# Editing a nanobody against a Chloroflexota core-binding domain

The target is a core-binding (CB) domain-containing protein from a Chloroflexota bacterium.

Target sequence: MRGEAISSIRDSATVQAWVSGLREQWGEEPADMRARIAILQRFCAFVEREPDAIIEECSRDVDGGKRIRIKKRRFYSEKIDEFQASVEGDARAQARTGNIVRSFLIHNGIFMQGGVGGQ

Starting nanobody, numbered sequentially along its chain: EVQLVESGGGLVQPGGSLRLSCAASDYLSSLYATGWYRQAPGKGREFVAAIQWDGGTDYADSVKGRFTISRDNSKNTVYLQMNSLRAEDTAVYYCAAYSRRDFNKLYWGQGTQVTVSS

All structures and outcomes here are computed, not measured, and each effect comes from comparing predicted interfaces.

## Trial 1

The edit is proline in place of the binder's Ala96, a CDR3 residue that only grazes target Phe111. The variant is a far poorer predicted binder than the starting design, which remains the working design. It has no reliable placement on the target. Proline lacks a backbone NH and may distort the base of the loop.

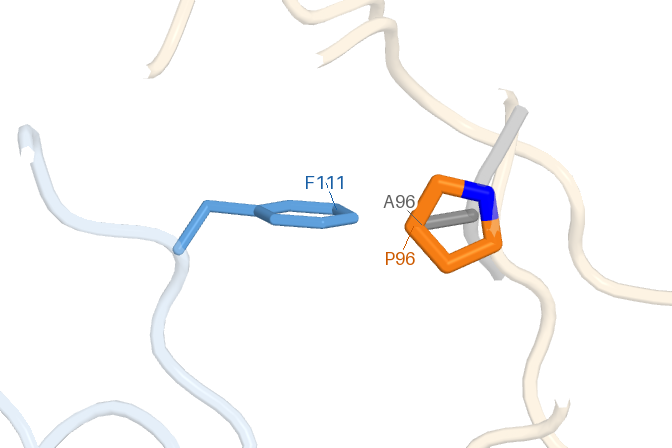
Proline in place of Ala96, laid onto the earlier pose near target Phe111, with the old side chain gray, the new one orange and target residues blue. Here and below, any dashes link polar atoms that lie close in one sampled model; a bond that most other predictions lack is treated as absent in the text.

## Trial 2

The binder takes phenylalanine in place of Trp53 (CDR2) and arginine in place of Tyr98 (CDR3). Trp53 brushes target Gly64, while Tyr98 hydrogen-bonds to the backbone of target Ile106 and rests against Gly109 and Phe111. Together the edits make a much poorer predicted binder, with an uncertain pose. A flexible cation may suit the Phe111 surface badly, though either edit could be responsible.

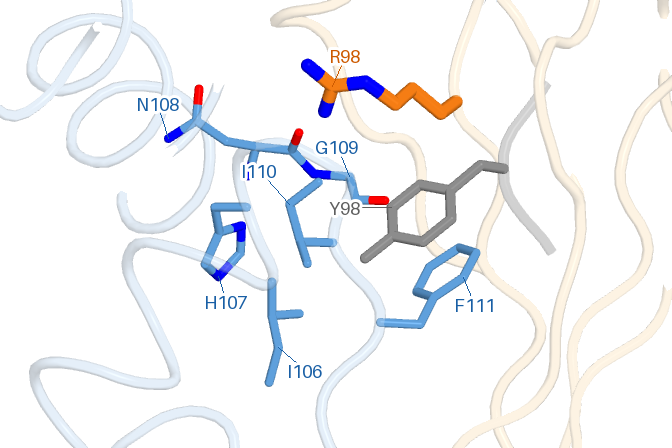
Arginine in place of Tyr98, with target Ile106 through Phe111.

## Trial 3

This trial puts asparagine in place of Tyr98 alone, at the binder's contact with target Ile106, Gly109 and Phe111. The result is a poorer predicted binder whose position is unresolved. Asparagine can form hydrogen bonds, but probably lacks the reach and flat surface that tyrosine offers here.

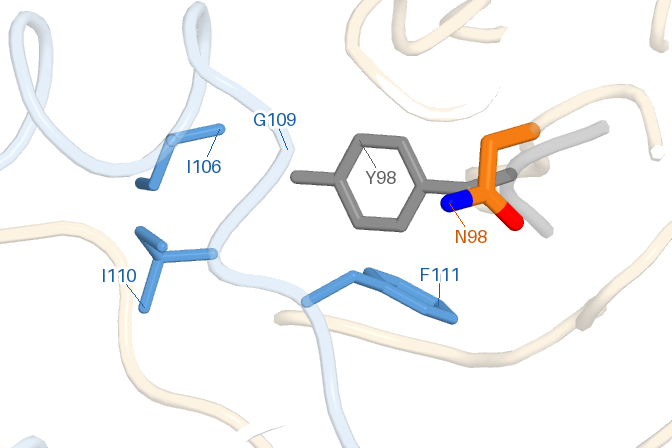
Asparagine in place of Tyr98, with target Ile106, Gly109, Ile110 and Phe111.

## Trial 4

CDR3 receives aspartate in place of Asn104 and phenylalanine in place of Leu106. The asparagine lies against target His107 and Asn108, and the leucine against target Phe111. This pair gives a far poorer predicted binder, and no dependable pose emerges. The added charge or the bulkier ring could be at fault.

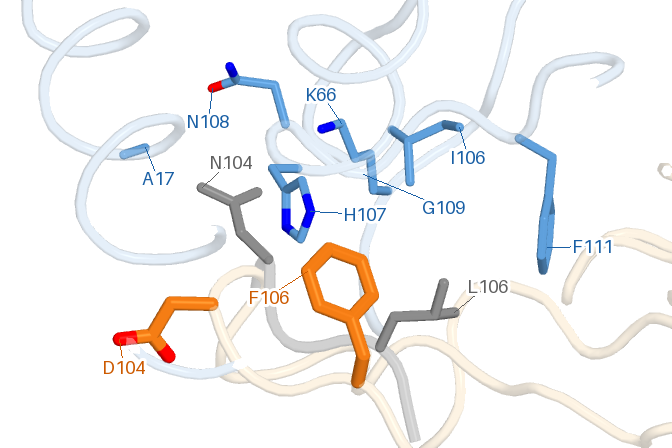
Aspartate in place of Asn104 and phenylalanine in place of Leu106, laid onto the earlier pose near target His107, Asn108 and Phe111.

## Trial 5

Next is tyrosine in place of Gln52 in CDR2. The glutamine touches target Ile68 and hydrogen-bonds to its backbone. The variant is a better predicted binder and becomes the working design.

Tyr52 keeps the Ile68 contact without that hydrogen bond. The binder's neighboring Trp53 now meets target Val62 and Gly65 and bonds to the backbone of Lys66. Meanwhile, binder Asp58 loses its salt bridge to target Arg74, and binder Arg100 leaves target Gly65. The ring may cover the hydrophobic Ile68 better and help seat CDR2 along this stretch.

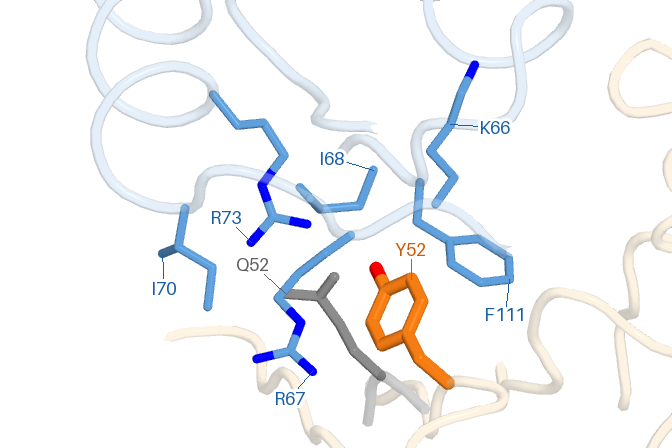
Tyrosine in place of Gln52, with target Lys66, Arg67, Ile68, Arg73 and Phe111.

## Trial 6

The binder gets lysine in place of Tyr98, which contacts target Ile106, Gly109 and Phe111 and bonds to the Ile106 backbone. Compared with the working design, this is a much poorer predicted binder, with no settled pose. Lysine has length but no ring, and its charge is probably costly on this largely nonpolar patch.

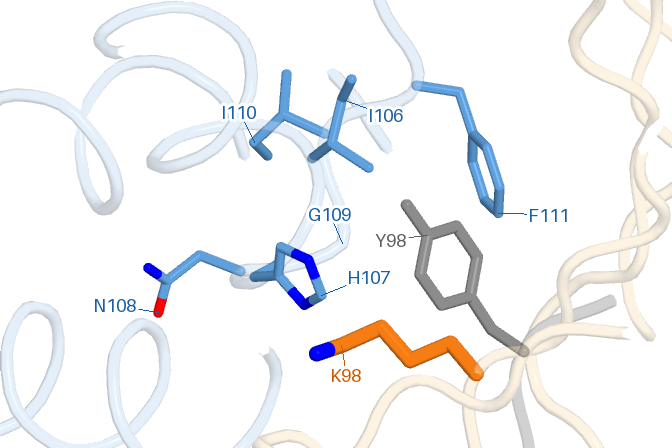
Lysine in place of Tyr98, with target Ile106 through Phe111.

## Trial 7

In CDR2, the edits are asparagine in place of Tyr52 and glutamate in place of Asp58. Tyr52 leans on target Ile68, and Asp58 forms a salt bridge with target Arg73. A far poorer predicted binder results, and it cannot be placed with confidence. Asparagine offers less surface, and glutamate holds the same charge farther out; either could matter.

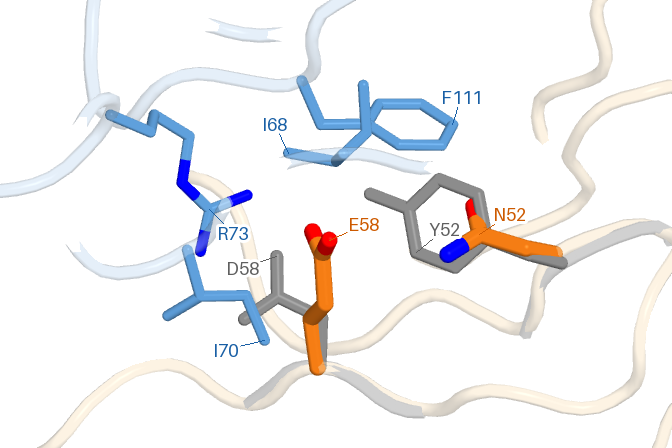
Glutamate in place of Asp58 and asparagine in place of Tyr52, laid onto the earlier pose near target Ile68 and Arg73.

## Trial 8

Here CDR3 carries tyrosine in place of Phe103 and glutamine in place of Lys105. Phe103 touches target Lys66 and shares a backbone hydrogen bond with target Gly109, while Lys105 forms a salt bridge with target Glu24. The combination is a much poorer predicted binder, and its pose is unclear. Losing the charge pair is a plausible cause, but so is the added hydroxyl.

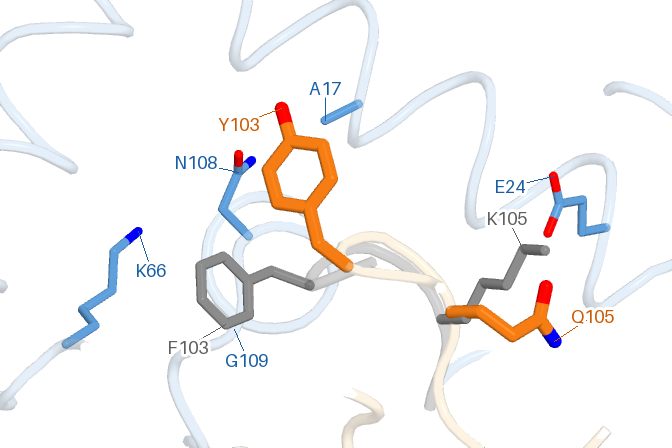
Tyrosine in place of Phe103 and glutamine in place of Lys105, laid onto the earlier pose near target Glu24, Lys66 and Gly109.

## Trial 9

The binder takes serine in place of Phe103 and leucine in place of Asn104. Phe103 meets target Lys66 and Gly109. In the working design, Asn104 hydrogen-bonds to target Ser20 and the Ala17 backbone, and through its own backbone to target His107. The variant is a poorer predicted binder.

Ser103 makes no lasting contact, and Leu104 rests on target Gly109. Farther away, binder Asp61 loses a salt bridge to target Arg74, while binder Lys64 moves away from that same positive charge. The missing ring and hydrogen bonds may both contribute.

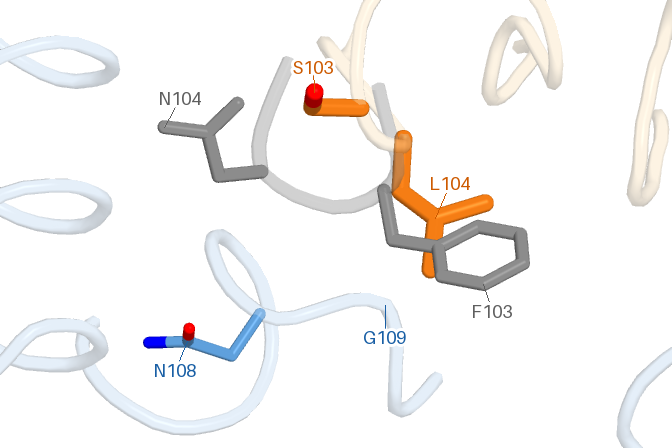
Leucine in place of Asn104 and serine in place of Phe103, with the old binder laid onto the new pose near target Asn108 and Gly109.

## Trial 10

The edit is glutamine in place of the binder's Asp58, the salt-bridge partner of target Arg73. It yields a far poorer predicted binder with no trustworthy pose. A neutral amide cannot balance arginine's charge, which likely explains much of the loss.

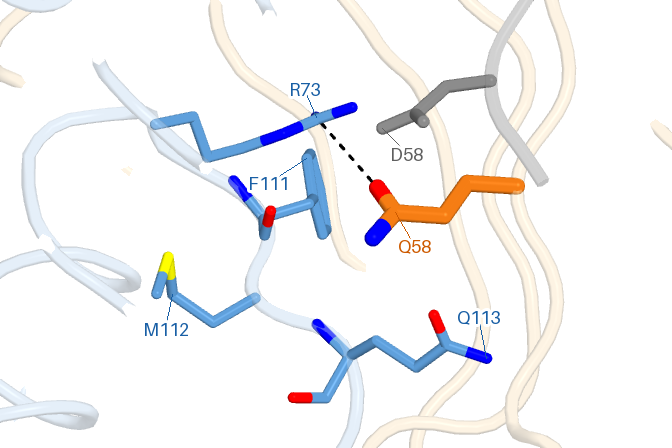
Glutamine in place of Asp58, with target Arg73, Phe111, Met112 and Gln113.

## Trial 11

This binder has tryptophan in place of Tyr52 and phenylalanine in place of Tyr98. The first tyrosine contacts target Ile68; the second lies on target Ile106, Gly109 and Phe111 and bonds to the Ile106 backbone. The design is a much poorer predicted binder, its placement left in doubt. Both positions stay aromatic, so ring size or a missing hydroxyl may matter, though the edits cannot be separated.

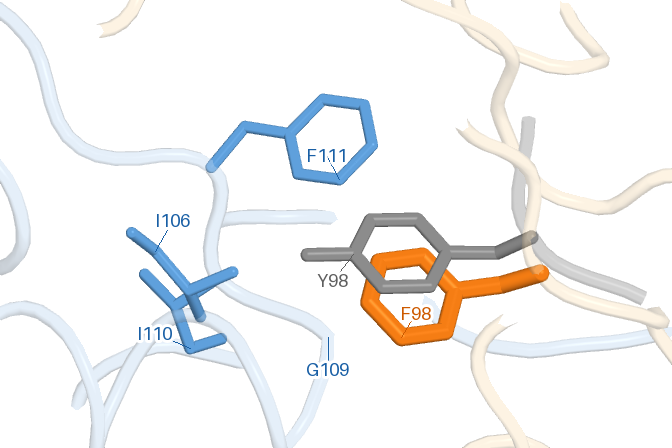
Phenylalanine in place of Tyr98, with target Ile106, Gly109, Ile110 and Phe111.

## Trial 12

Now comes phenylalanine in place of the binder's Tyr52, beside target Ile68. This single edit makes a far poorer predicted binder, without a reliable pose. Only the hydroxyl is removed, and the Ile68 contact does not explain why that costs so much. Since glutamine also supports a pose here, a polar tip with enough reach may be important.

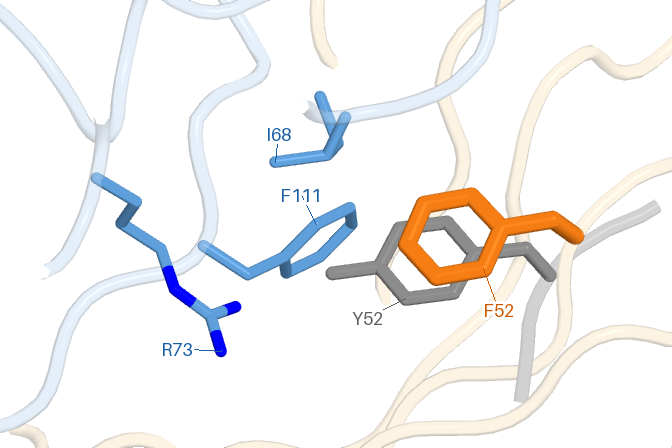
Phenylalanine in place of Tyr52, with target Ile68, Arg73 and Phe111.

## Trial 13

CDR2 receives tryptophan in place of Asp54, which forms a salt bridge with target Arg67. The outcome is a much poorer predicted binder of uncertain position. Tryptophan removes the complementary charge and may be too bulky for the space.

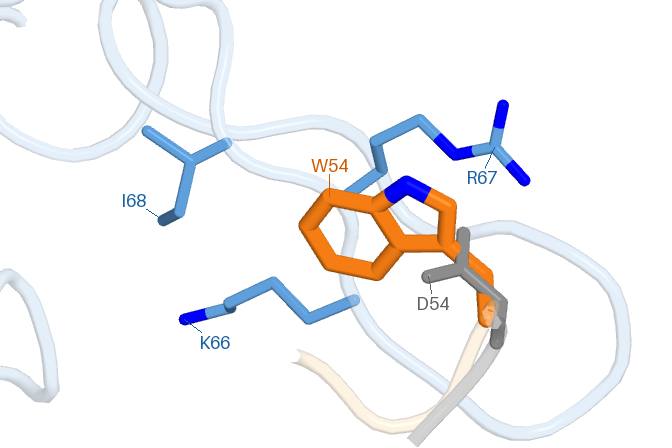
Tryptophan in place of Asp54, laid onto the earlier pose near target Lys66, Arg67 and Ile68.

## Trial 14

The edits are serine in place of Gly56 (CDR2) and proline in place of Asn104 (CDR3). Gly56 has no consistent target contact, while Asn104 bonds to target Ala17, Ser20 and His107. Together they give a better predicted binder, and both are carried into the working design.

Ser56 also stays clear of the target. Pro104 gives up the hydrogen bonds and nestles against target His107 and Asn108. Binder Tyr52 gains a hydrogen bond to target Arg73, and binder Phe103 trades its backbone bond with target Gly109 for a packing contact. Proline may hold CDR3 in a suitable shape, but serine could also influence its own loop, so neither edit can be credited alone.

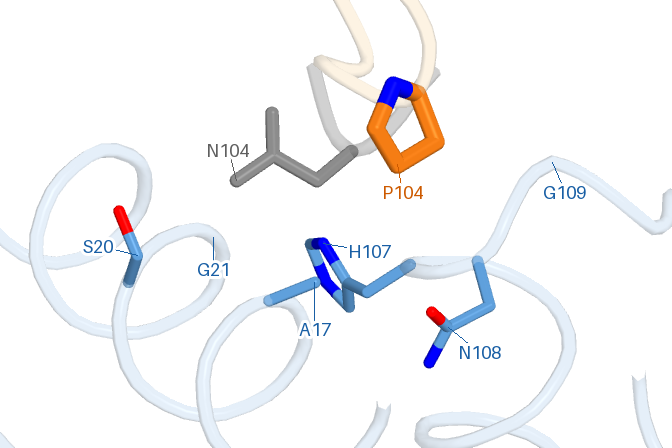
Proline in place of Asn104, with target Ala17, Ser20, His107 and Asn108.

## Trial 15

The binder gets serine in place of Asp58, which still pairs with target Arg73. Against the updated working design, it is a far poorer predicted binder and finds no clear pose. Short serine and longer glutamine both fare badly here, which points to the missing negative charge.

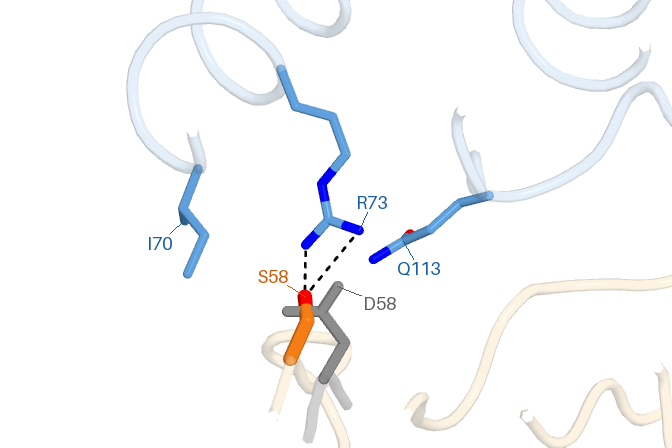
Serine in place of Asp58, with target Ile70, Arg73 and Gln113.

## Trial 16

This trial puts leucine in place of Pro104, the binder residue lying against target His107 and Asn108. A much poorer predicted binder follows, with its pose unresolved. Leucine offers neither proline's rigidity nor asparagine's side-chain hydrogen bonds, either of which may steady this part of the loop.

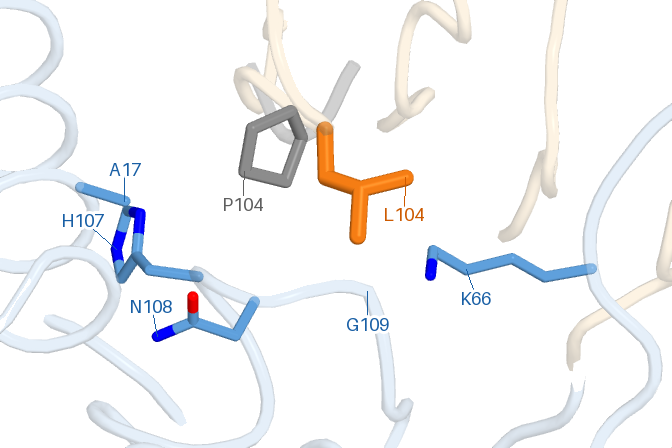
Leucine in place of Pro104, with target Ala17, His107, Asn108 and Gly109.

## Trial 17

The edit is histidine in place of the binder's Tyr52, which touches target Ile68 and now hydrogen-bonds to target Arg73. The variant is a far poorer predicted binder and lacks a dependable placement. Histidine is both aromatic and polar, but may be too short to cover Ile68 while reaching the arginine.

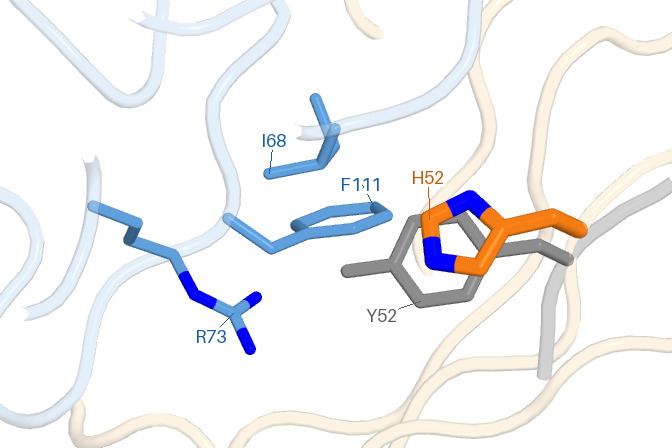
Histidine in place of Tyr52, with target Ile68, Arg73 and Phe111.

## Trial 18

The binder takes valine in place of Thr34 (CDR1) and isoleucine in place of Phe103 (CDR3). Thr34 only skims target Phe111, whereas Phe103 lies against target Lys66 and Gly109. This makes a much poorer predicted binder, with no convincing pose. Branched isoleucine may fit less well than a flat ring, although the loss of threonine's hydroxyl could also contribute.

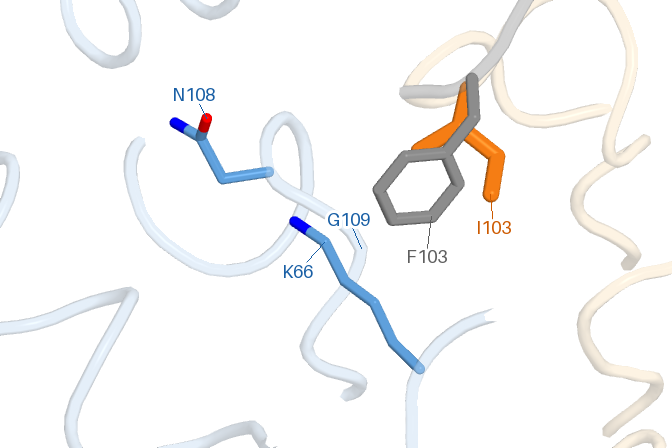
Isoleucine in place of Phe103, with target Lys66, Asn108 and Gly109.

## Trial 19

CDR2 gets serine in place of Trp53, which spreads across target Val62, Gly64, Gly65 and Lys66 and bonds to the Lys66 backbone. The result is a far poorer predicted binder.

Ser53 makes only faint contact with target Gly65 and Lys66. Binder framework residues Tyr37 and Arg45 gain contacts with target Val116, but these do not compensate. The target's glycines leave its backbone exposed, which probably suits a broad ring that can also donate a hydrogen bond.

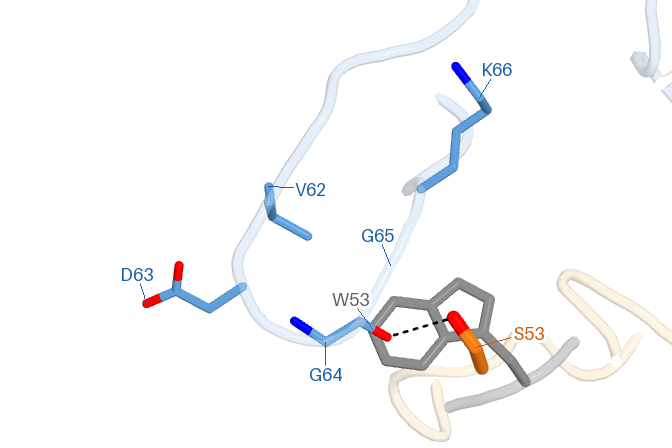
Serine in place of Trp53, with target Val62 through Lys66.

## The final design and what the target wants

The best design comes from trial 14 and carries tyrosine in place of Gln52, serine in place of Gly56 and proline in place of Asn104. It is a far better predicted binder than the start, although confidence in its interface is only moderate.

Final sequence: EVQLVESGGGLVQPGGSLRLSCAASDYLSSLYATGWYRQAPGKGREFVAAIYWDGSTDYADSVKGRFTISRDNSKNTVYLQMNSLRAEDTAVYYCAAYSRRDFPKLYWGQGTQVTVSS

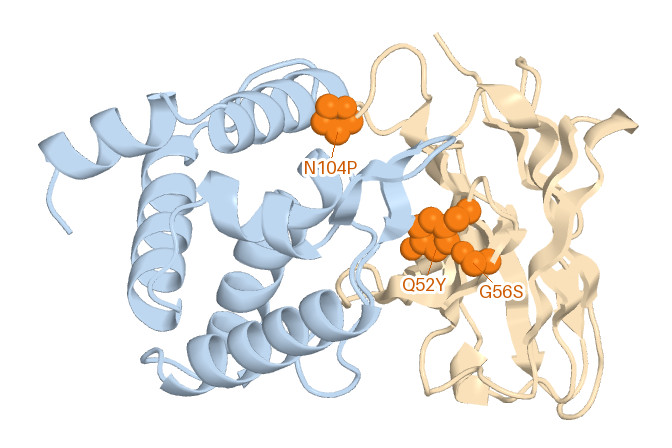
The whole final complex, with the target pale blue, the binder pale orange and the side chains that differ from the start as orange spheres.

In CDR2, the predictions favor tyrosine at 52, spanning target Ile68 and Arg73, and tryptophan at 53, covering target Val62 and Gly64 to Lys66. They favor aspartates at 54 and 58, opposite target Arg67 and Arg73.

Around target Phe111, the modelled binder supplies small alanines at 33, 50 and 96 and the rings of Tyr37, Phe47 and Tyr98. Of these, only 96 and 98 are edited, and the predictions favor keeping both, with Tyr98 also bonding to the backbone of target Ile106 and Ile110. Further along CDR3, they favor proline at 104 against target His107 and Asn108. Binder Phe103, beside target Lys66, and binder Lys105, opposite target Glu24, also look worth keeping, though they are changed only in paired edits.

The predictions argue against neutralizing either CDR2 aspartate, shrinking the binder's Trp53, or placing proline at 96, a small or positive side chain at 98, or leucine at 104. At 52, even close relatives of tyrosine fare badly, so the favored side chain combines a ring with a far-reaching polar tip.